# Fitting a nanobody to holo-[acyl-carrier-protein] synthase

This site on holo-[acyl-carrier-protein] synthase from Azoarcus sp. mixes oily side chains with charged ones across a largely helical surface. A binder must cover the first kind while leaving the second with water or a suitable partner. All structures and outcomes described here are computed predictions about the interface, not measurements.

Target sequence: MIHGIGTDIVHIARIRTSLERHGERFAERILAESEREAWRASRDPARFLAKRFAAKEAFGKALGTGVAVPATLHAVAVDHDALGKPLYRYGDGLQTYLDDRRLNAHLSLTDENDYVVAFAVIETR

Starting nanobody: QVQLVESGGGLVQPGGSLRLSCAASGFDLFDYVMAWFRQAPGKEREGVSWLQTFIDRATYVDSVKDRFTISRHNANNTVYLQMNMLKPEDTAIYYCAAFSSDTGSYKAEAADYWGQGTQVTVSS

Predicted structure:
């Protein structure tokens, strides 16, 4: 059963401007600890951040809390499976929250030259 | 010591405009979500607009969309609310508020800091 859906669209230029203005402090506001090494290795840091930000905003909308405790920007991470499909990972507190409520989340990401779109579906197991 | 000081309120005719200012001191706006709330006589304080300052992303309640604009100026650590096409139902005391990014809620109860408010009255 569908618990909720969420979508977010992010203008990459807005992310690039903020990254130029604030440096790594901006990236640290968005990235979970587990995502920081991949970001530093990224060939397009602004697009990387835009994808992560959009995915986390979409998750918060799908959960119904918005990006707020327990689903903060740092509590949600984006990873990939063996086939390269994007998926969510969670900090311990958020993982417990989802397990207690039998919730599973699914992520789809796409981007075009100027924009990133994320779509999240959360279902009850 | 943290302070939020609102200004720019006043009496205006329906259809008019006002620009509210919130001068912040004692903290970096980057680390907070800045917001405007309002309280009409006999009503609870309600959120109006929020600004995620680190990315300059604004959110509005439906009743003020396309009429109000939240913004900020880095140089003077000030948040603004431009209010256009004002209506009598916009009459209220307007408050500036600051939320730590870790609060998890942007409801009035979760605000870390409040200003003292500025009166806006829309009347013919």
């Amino acid at each position: 059963m569908i618990h909720g859906i969420g979508t977010d669209i992010v203008h990459i230029a807005r992310i690039r401007t903020s990254l130029e203005r604030h440096g790594e402090r901006f990236a640290e506001r968005i990235l979970a600890e587990s995502e920081r090494e991949a970001w530093r290795a990224s060939r397009d840091p602004a697009r990387f951040l835009a994808k992560r930000f959009a995915a986390k905003e979409a998750f918060g909308k799908a959960l119904g809390t918005g990006v707020a405790v327990p689903a903060t920007l740092h509590a949600v991470a984006v990873d990939h499976d063996a086939l390269g499909k994007p998926l969510y990972r969670y900090g311990d507190g958020l993982q417990t929250y989802l397990d207690d409520r039998r919730l599973n989340a699914h992520l789809s990401l796409t981007d075009e030259n100027d924009y990133v779109v994320a779509f999240a579906v959360i279902e009850t197991r | 010591q943290v302070q939020l000081v609102e200004s720019g309120g006043g009496l205006v005719q329906p259809g008019g405009s006002l620009r509210l200012s919130c001068a912040a001191s004692g903290f970096d706006l980057f680390d907070y979500v800045m917001a405007w709330f309002r309280q009409a006589p006999g009503k609870e304080r309600e959120g109006v607009s929020w600004l995620q300052t680190f990315i300059d992303r604004a959110t509005y309640v439906d009743s003020v969309k396309d009429r109000f604009t939240i913004s900020r100026h880095n140089a003077n650590n000030t948040v603004y609310l431009q209010m256009n096409m004002l209506k009598p139902e916009d009459t209220a005391i307007y408050y500036c508020a600051a939320f730590s990014s870790d609060t998890g809620s942007y409801k009035a109860e979760a605000a870390d800091y409040w200003g003292q408010g500025t009166q806006v009255t829309v009347s013919s």

Residues are numbered sequentially along each chain. At the start, the binder's CDR1 loop pairs Asp28 and Asp31 with target Arg25. In CDR2, Phe54 and Ile55 lie against target Phe26 and its neighbours, while Arg57 pairs with target Asp8. Each mutant is made from, and compared with, the current lead, meaning the best design so far.

## Leucine in place of Ile55

What does leucine in place of Ile55 do to CDR2?

It is predicted to be damaging. Isoleucine rests against target Arg14, Ile15, Phe26 and Phe53, whereas the mutant cannot be placed reliably. The two side chains are isomers, so shape may matter here, but there are no new contacts to confirm it.

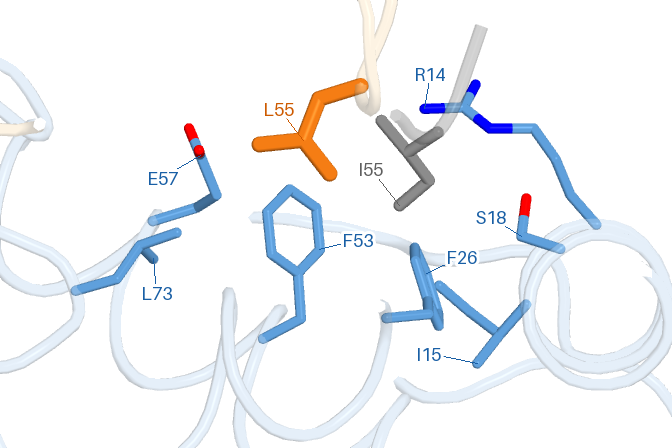
Leucine (orange) in place of Ile55 (gray), with target residues in blue, including Arg14, Ile15, Phe26 and Phe53. These views use one predicted model apiece and draw its polar contacts as dashes; the text goes by what most predictions agree on, which may be fewer bonds.

## Glycine in place of Asp56

How does glycine in place of Asp56 fare?

This CDR2 edit is predicted to be tolerated, and the current lead stays. The hydrogen bond to target Arg14 uses the binder's backbone, so glycine keeps it. Binder Arg57 also loses its closeness to the like-charged target Lys61, without evident benefit.

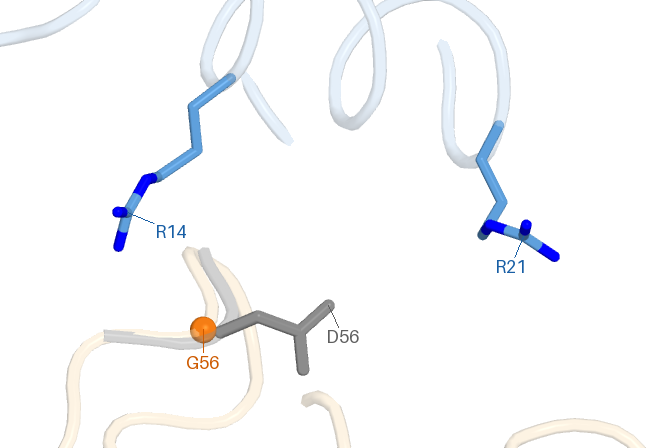
Glycine in place of Asp56, beside target Arg14 and Arg21.

## Isoleucine in place of Gly104

What comes of isoleucine in place of Gly104, in CDR3?

The result is a predicted gain, and this mutant becomes the current lead. Glycine only grazes target Ala68 and Val69, but isoleucine settles against Gly60, Ala71, Thr72 and Leu73, probably burying more nonpolar surface. Binder Phe54 and Lys107 also gain contact with target Phe53 and Thr65, respectively, and binder Arg57 is no longer near target Lys61.

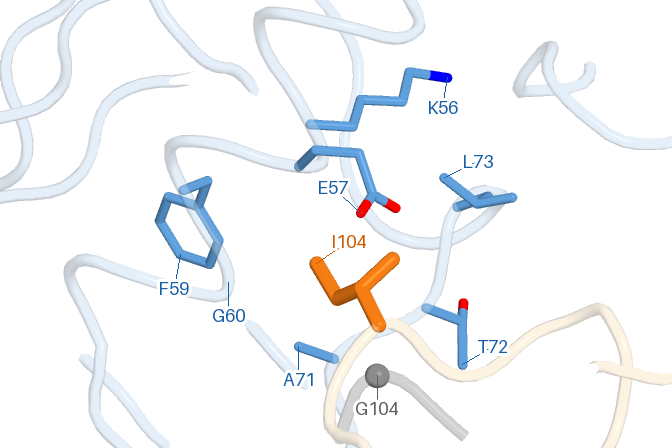
Isoleucine in place of Gly104 near target Gly60, Ala71, Thr72 and Leu73, with the old binder overlaid on the new pose.

## Valine in place of Asp102, glutamate in place of Ile104

What if CDR3 carries valine in place of Asp102 and glutamate in place of Ile104?

Together they bring a predicted loss. Valine touches target Arg29 and Leu73 but lacks aspartate's backbone hydrogen bonds to Thr72 and Leu73. Glutamate trades isoleucine's packing for a salt bridge to target Lys61, close to the acidic Asp8 and Glu57. Repulsion, lost packing and lost hydrogen bonds could each contribute.

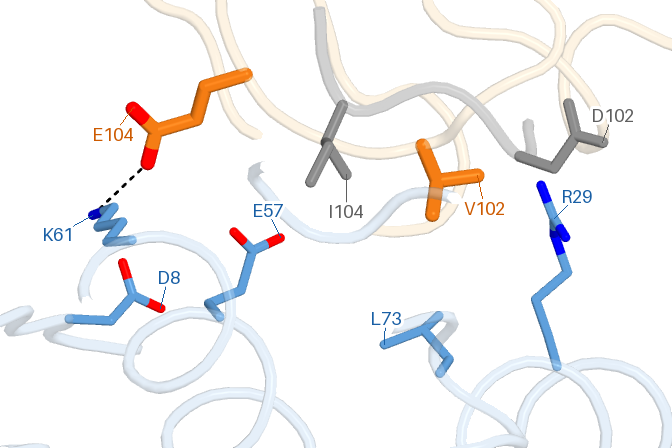
Valine in place of Asp102 and glutamate in place of Ile104 near target Asp8, Arg29, Glu57, Lys61 and Leu73, with the old binder overlaid.

## Glycine in place of Lys107

How does the design respond to glycine in place of Lys107?

The edit is predicted to be advantageous and is carried forward. Lysine leans on target Thr65, which glycine hardly reaches, but binder Glu109 now meets target Gly66. Removing the long side chain may let this stretch of CDR3 lie more comfortably along the target loop.

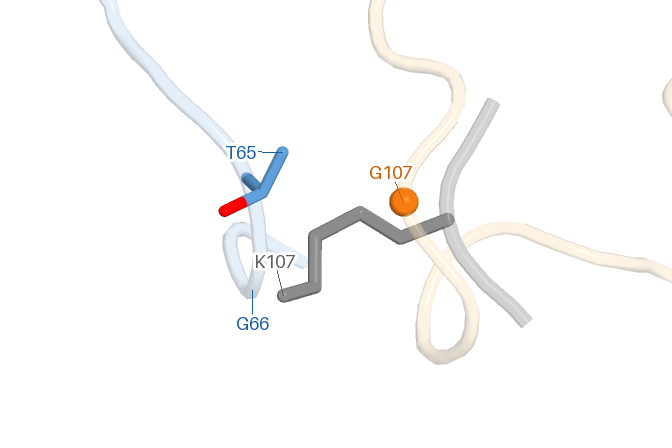
Glycine in place of Lys107, by target Thr65 and Gly66.

## Glycine in place of Asp56

With CDR3 altered, what does glycine in place of Asp56 do?

Here it gives a predicted loss. The backbone hydrogen bond to target Arg14 persists, so the contacts offer no explanation. An edit tolerated in one design need not be tolerated in another.

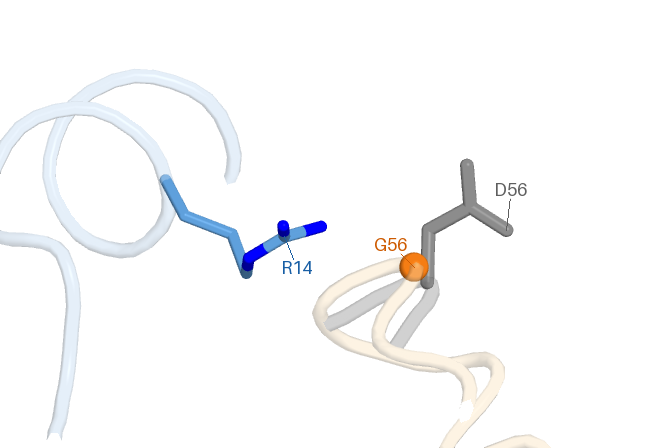
Glycine in place of Asp56, next to target Arg14.

## Valine in place of Ile55, methionine in place of Ser101

What follows from valine in place of Ile55 with methionine in place of Ser101?

A large predicted loss follows. Valine keeps target Phe26 and Phe53 but exchanges Arg14 for Ile15. In CDR3, methionine lies against target Arg29 without serine's hydrogen bond. Binder Arg57 also loses its packing against target Arg14, and binder Ile104 its backbone bond to target Ala71. Neither edit can be singled out.

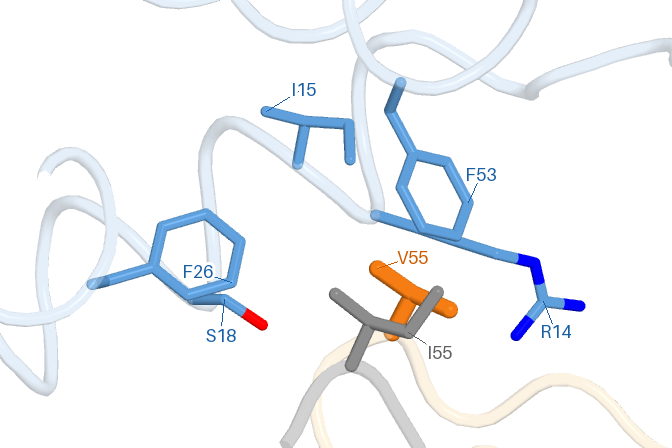
Valine in place of Ile55, among target Arg14, Ile15, Phe26 and Phe53.

## Leucine in place of Ser101

What is the effect of leucine in place of Ser101?

It is predicted to be damaging. Leucine touches target Arg29 but cannot hydrogen-bond to it as serine does, and the backbone of binder Phe30 loses its bond to that arginine too. Although binder Ile55 gains a backbone bond to target Arg14, polar partners for Arg29 seem to matter more.

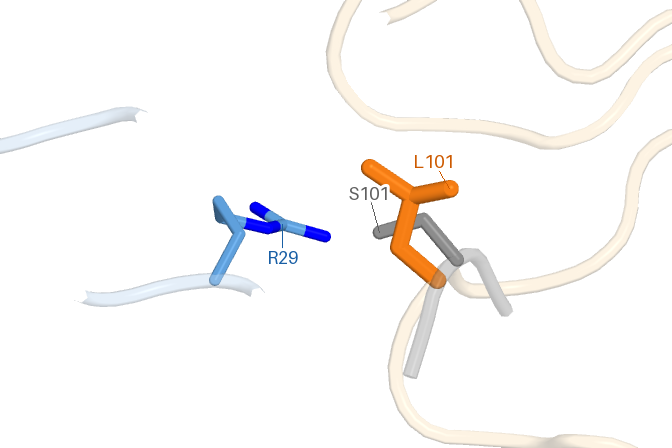
Leucine in place of Ser101, beside target Arg29.

## Glycine in place of Phe30, valine in place of Ile55

How do glycine in place of Phe30 and valine in place of Ile55 fare together?

The predicted loss is large. In the current lead, Phe30 contacts target His22, Arg25 and Arg29, while Ile55 covers target Arg14, Phe26 and Phe53. The mutant has no dependable modelled position. Trimming both CDR1 and CDR2 plausibly removes too much packing.

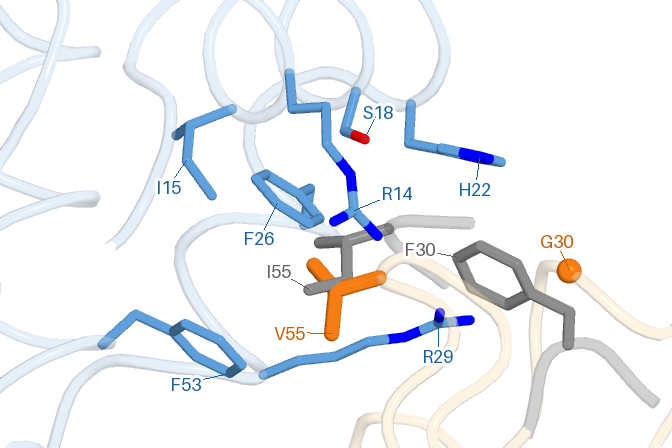
Glycine in place of Phe30 and valine in place of Ile55, with target Arg14, His22, Phe26, Arg29 and Phe53.

## Tyrosine in place of Phe30, threonine in place of Ser105

What happens with tyrosine in place of Phe30 and threonine in place of Ser105?

The pair is predicted to be advantageous, and both edits join the current lead. Tyrosine keeps the contacts with target His22 and Arg25 and the backbone bond to Arg29, and adds packing against Arg29. Serine only brushes target Gly64 and Val67, whereas threonine sits against Gly60. Either small enlargement, or both, may improve the fit.

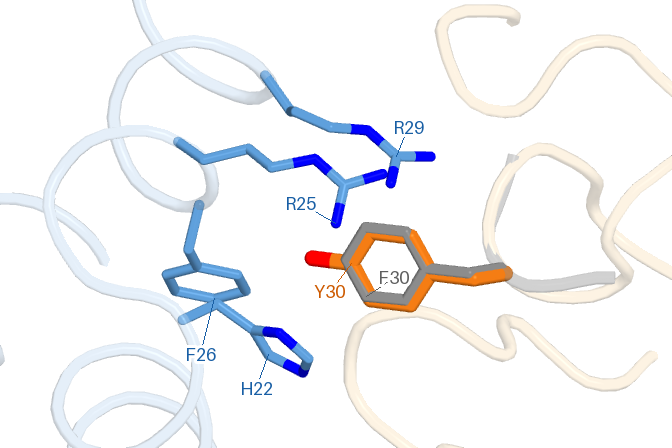
Tyrosine in place of Phe30, near target His22, Arg25, Phe26 and Arg29.

## Leucine in place of Ser101, glycine in place of Ile104

What do leucine in place of Ser101 and glycine in place of Ile104 bring?

They are predicted to be severely damaging. Leucine gives up the hydrogen bond to target Arg29, and glycine exchanges isoleucine's contacts for a backbone bond to target Val67. The binder shifts, breaking hydrogen bonds from its Gln52 to target Glu57 and from its Asp102 to target Leu73. Both edits may contribute.

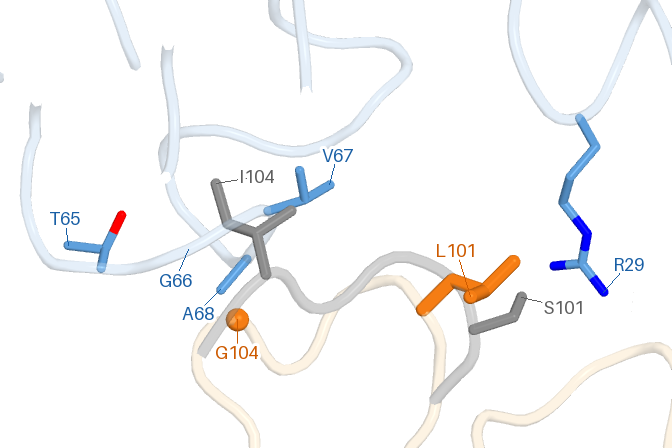
Leucine in place of Ser101 and glycine in place of Ile104 near target Arg29 and Val67, with the old binder overlaid.

## Asparagine in place of Arg57

How does asparagine in place of Arg57 turn out?

This mutant shows a large predicted loss. Arginine forms salt bridges with target Asp8 and Glu57, bonds to the Ile9 backbone and lies along Arg14. Asparagine hydrogen-bonds to target Arg14 and Glu57, but it is short and neutral, which suggests that polarity cannot replace reach and positive charge. Binder Phe54, Ile55 and Tyr106 lose contacts as well.

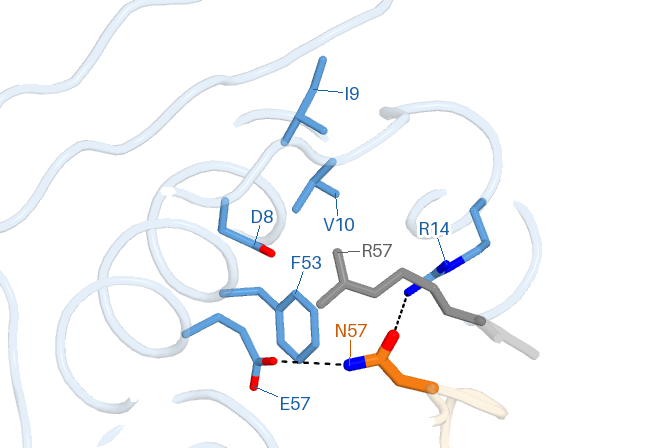
Asparagine in place of Arg57, with target Asp8, Ile9, Arg14 and Glu57.

## Glycine in place of Ile104

What does glycine in place of Ile104 do alone?

It is predicted to be highly damaging. Isoleucine nestles among target Lys56, Gly60, Ala71, Thr72 and Leu73, with a backbone bond to Ala71, while glycine holds no lasting contact. The binder moves, CDR2 loses hydrogen bonds to target Ser18 and Arg14, and binder Arg57 faces the like charge of Arg14. Ile104 therefore appears to anchor more than its own loop.

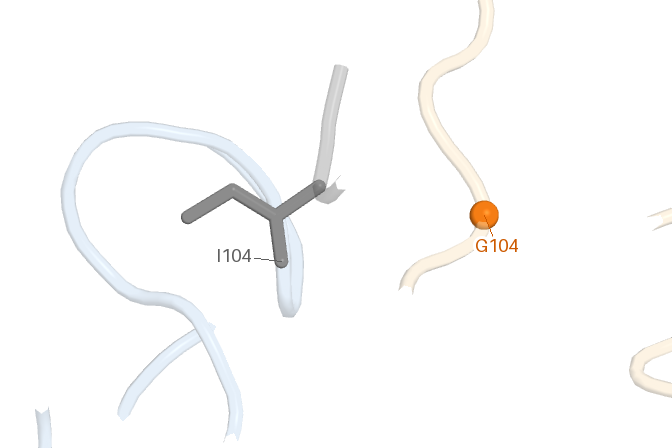
Glycine in place of Ile104, with the old binder overlaid and no target residue near enough to draw.

## Serine in place of Arg57, valine in place of Tyr106

What results from serine in place of Arg57 and valine in place of Tyr106?

The pair produces a large predicted loss. Serine scarcely reaches target Phe53 and Glu57, and the salt bridges vanish. Valine merely skims target Ala68, where tyrosine had both packed against and hydrogen-bonded to Glu57. Leaving that acidic patch short of partners is a likely cause, though the share of each edit is unknown.

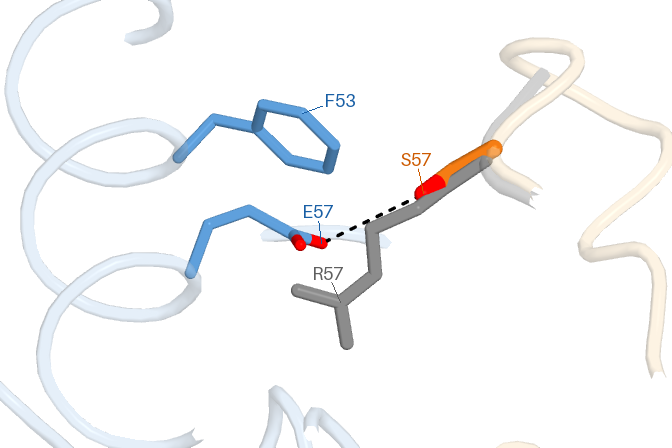
Serine in place of Arg57 near target Phe53 and Glu57, with the old binder overlaid.

## Isoleucine in place of Phe99

How does isoleucine in place of Phe99 affect the design?

It is predicted to be tolerated, leaving the current lead unchanged. Neither side chain makes sustained contact with the target from this CDR3 position, which probably explains the indifference.

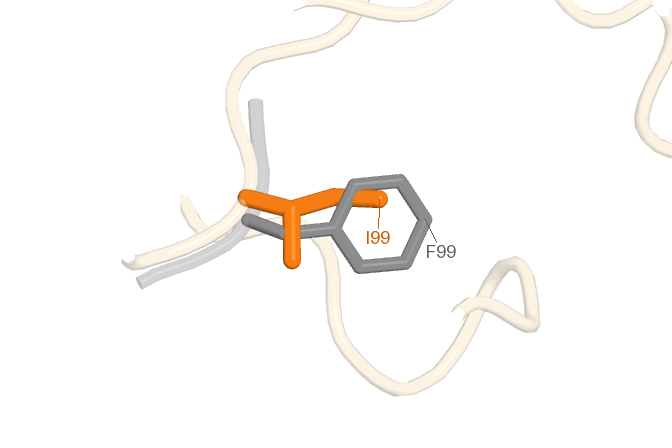
Isoleucine in place of Phe99, with no target residue near enough to draw.

## Leucine in place of Ser101

With Tyr30 and Thr105 in the binder, what does leucine in place of Ser101 do?

The predicted loss is now large. Plain contact again replaces the hydrogen bond to target Arg29, and binder Phe54 also loses its packing there. Every mutant with a bulky nonpolar residue at 101 fares worse, consistent with a preference for a small polar one.

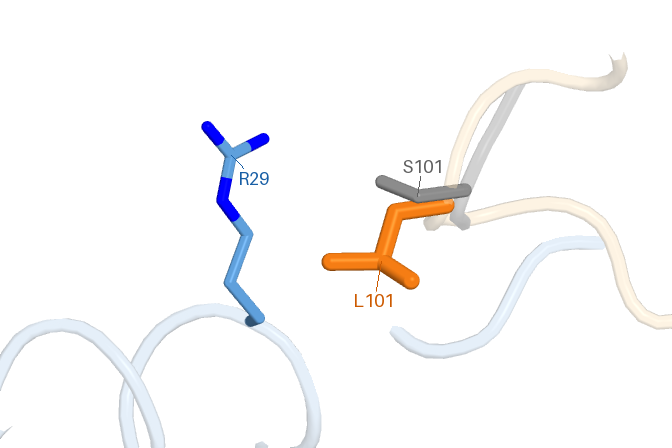
Leucine in place of Ser101, next to target Arg29.

## The resulting design and what the target wants

The best design overall has tyrosine in place of Phe30, isoleucine in place of Gly104, threonine in place of Ser105 and glycine in place of Lys107. It represents a large predicted gain over the start, with an interface modelled at moderate confidence.

Final nanobody: QVQLVESGGGLVQPGGSLRLSCAASGFDLYDYVMAWFRQAPGKEREGVSWLQTFIDRATYVDSVKDRFTISRHNANNTVYLQMNMLKPEDTAIYYCAAFSSDTITYGAEAADYWGQGTQVTVSS

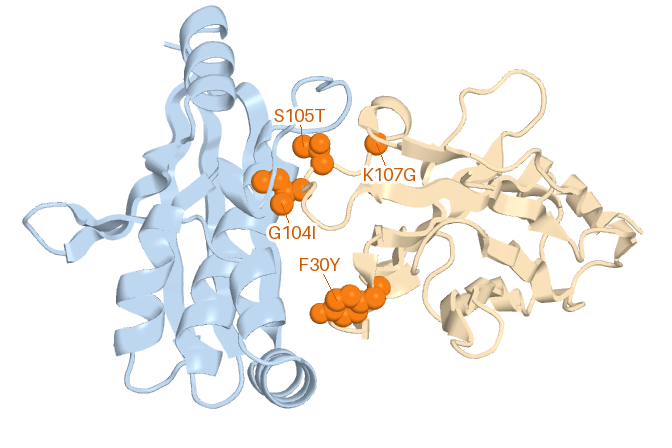
The whole complex, with the target pale blue, the binder pale orange and side chains that differ from the start as orange spheres.

The predictions favor a binder with nonpolar anchors flanked by matched polar groups. Isoleucine at 104 covers the patch around target Gly60 and Leu73, while binder Phe54 and Ile55 cover target Phe26 and Phe53. A long, positive arginine at 57 pairs with target Asp8 and Glu57, and a small serine at 101 bonds to target Arg29. The predictions also favor glycine at 107 and, tested only together, tyrosine at 30 with threonine at 105.

They argue against glycine at 104, short neutral residues at 57, bulky nonpolar ones at 101 and even leucine at 55. Asp56 is best retained in the improved binder. Glycine at 30, glutamate at 104 and valine at 55, 102 or 106 appear only in damaging pairs, so the case for avoiding each is less certain.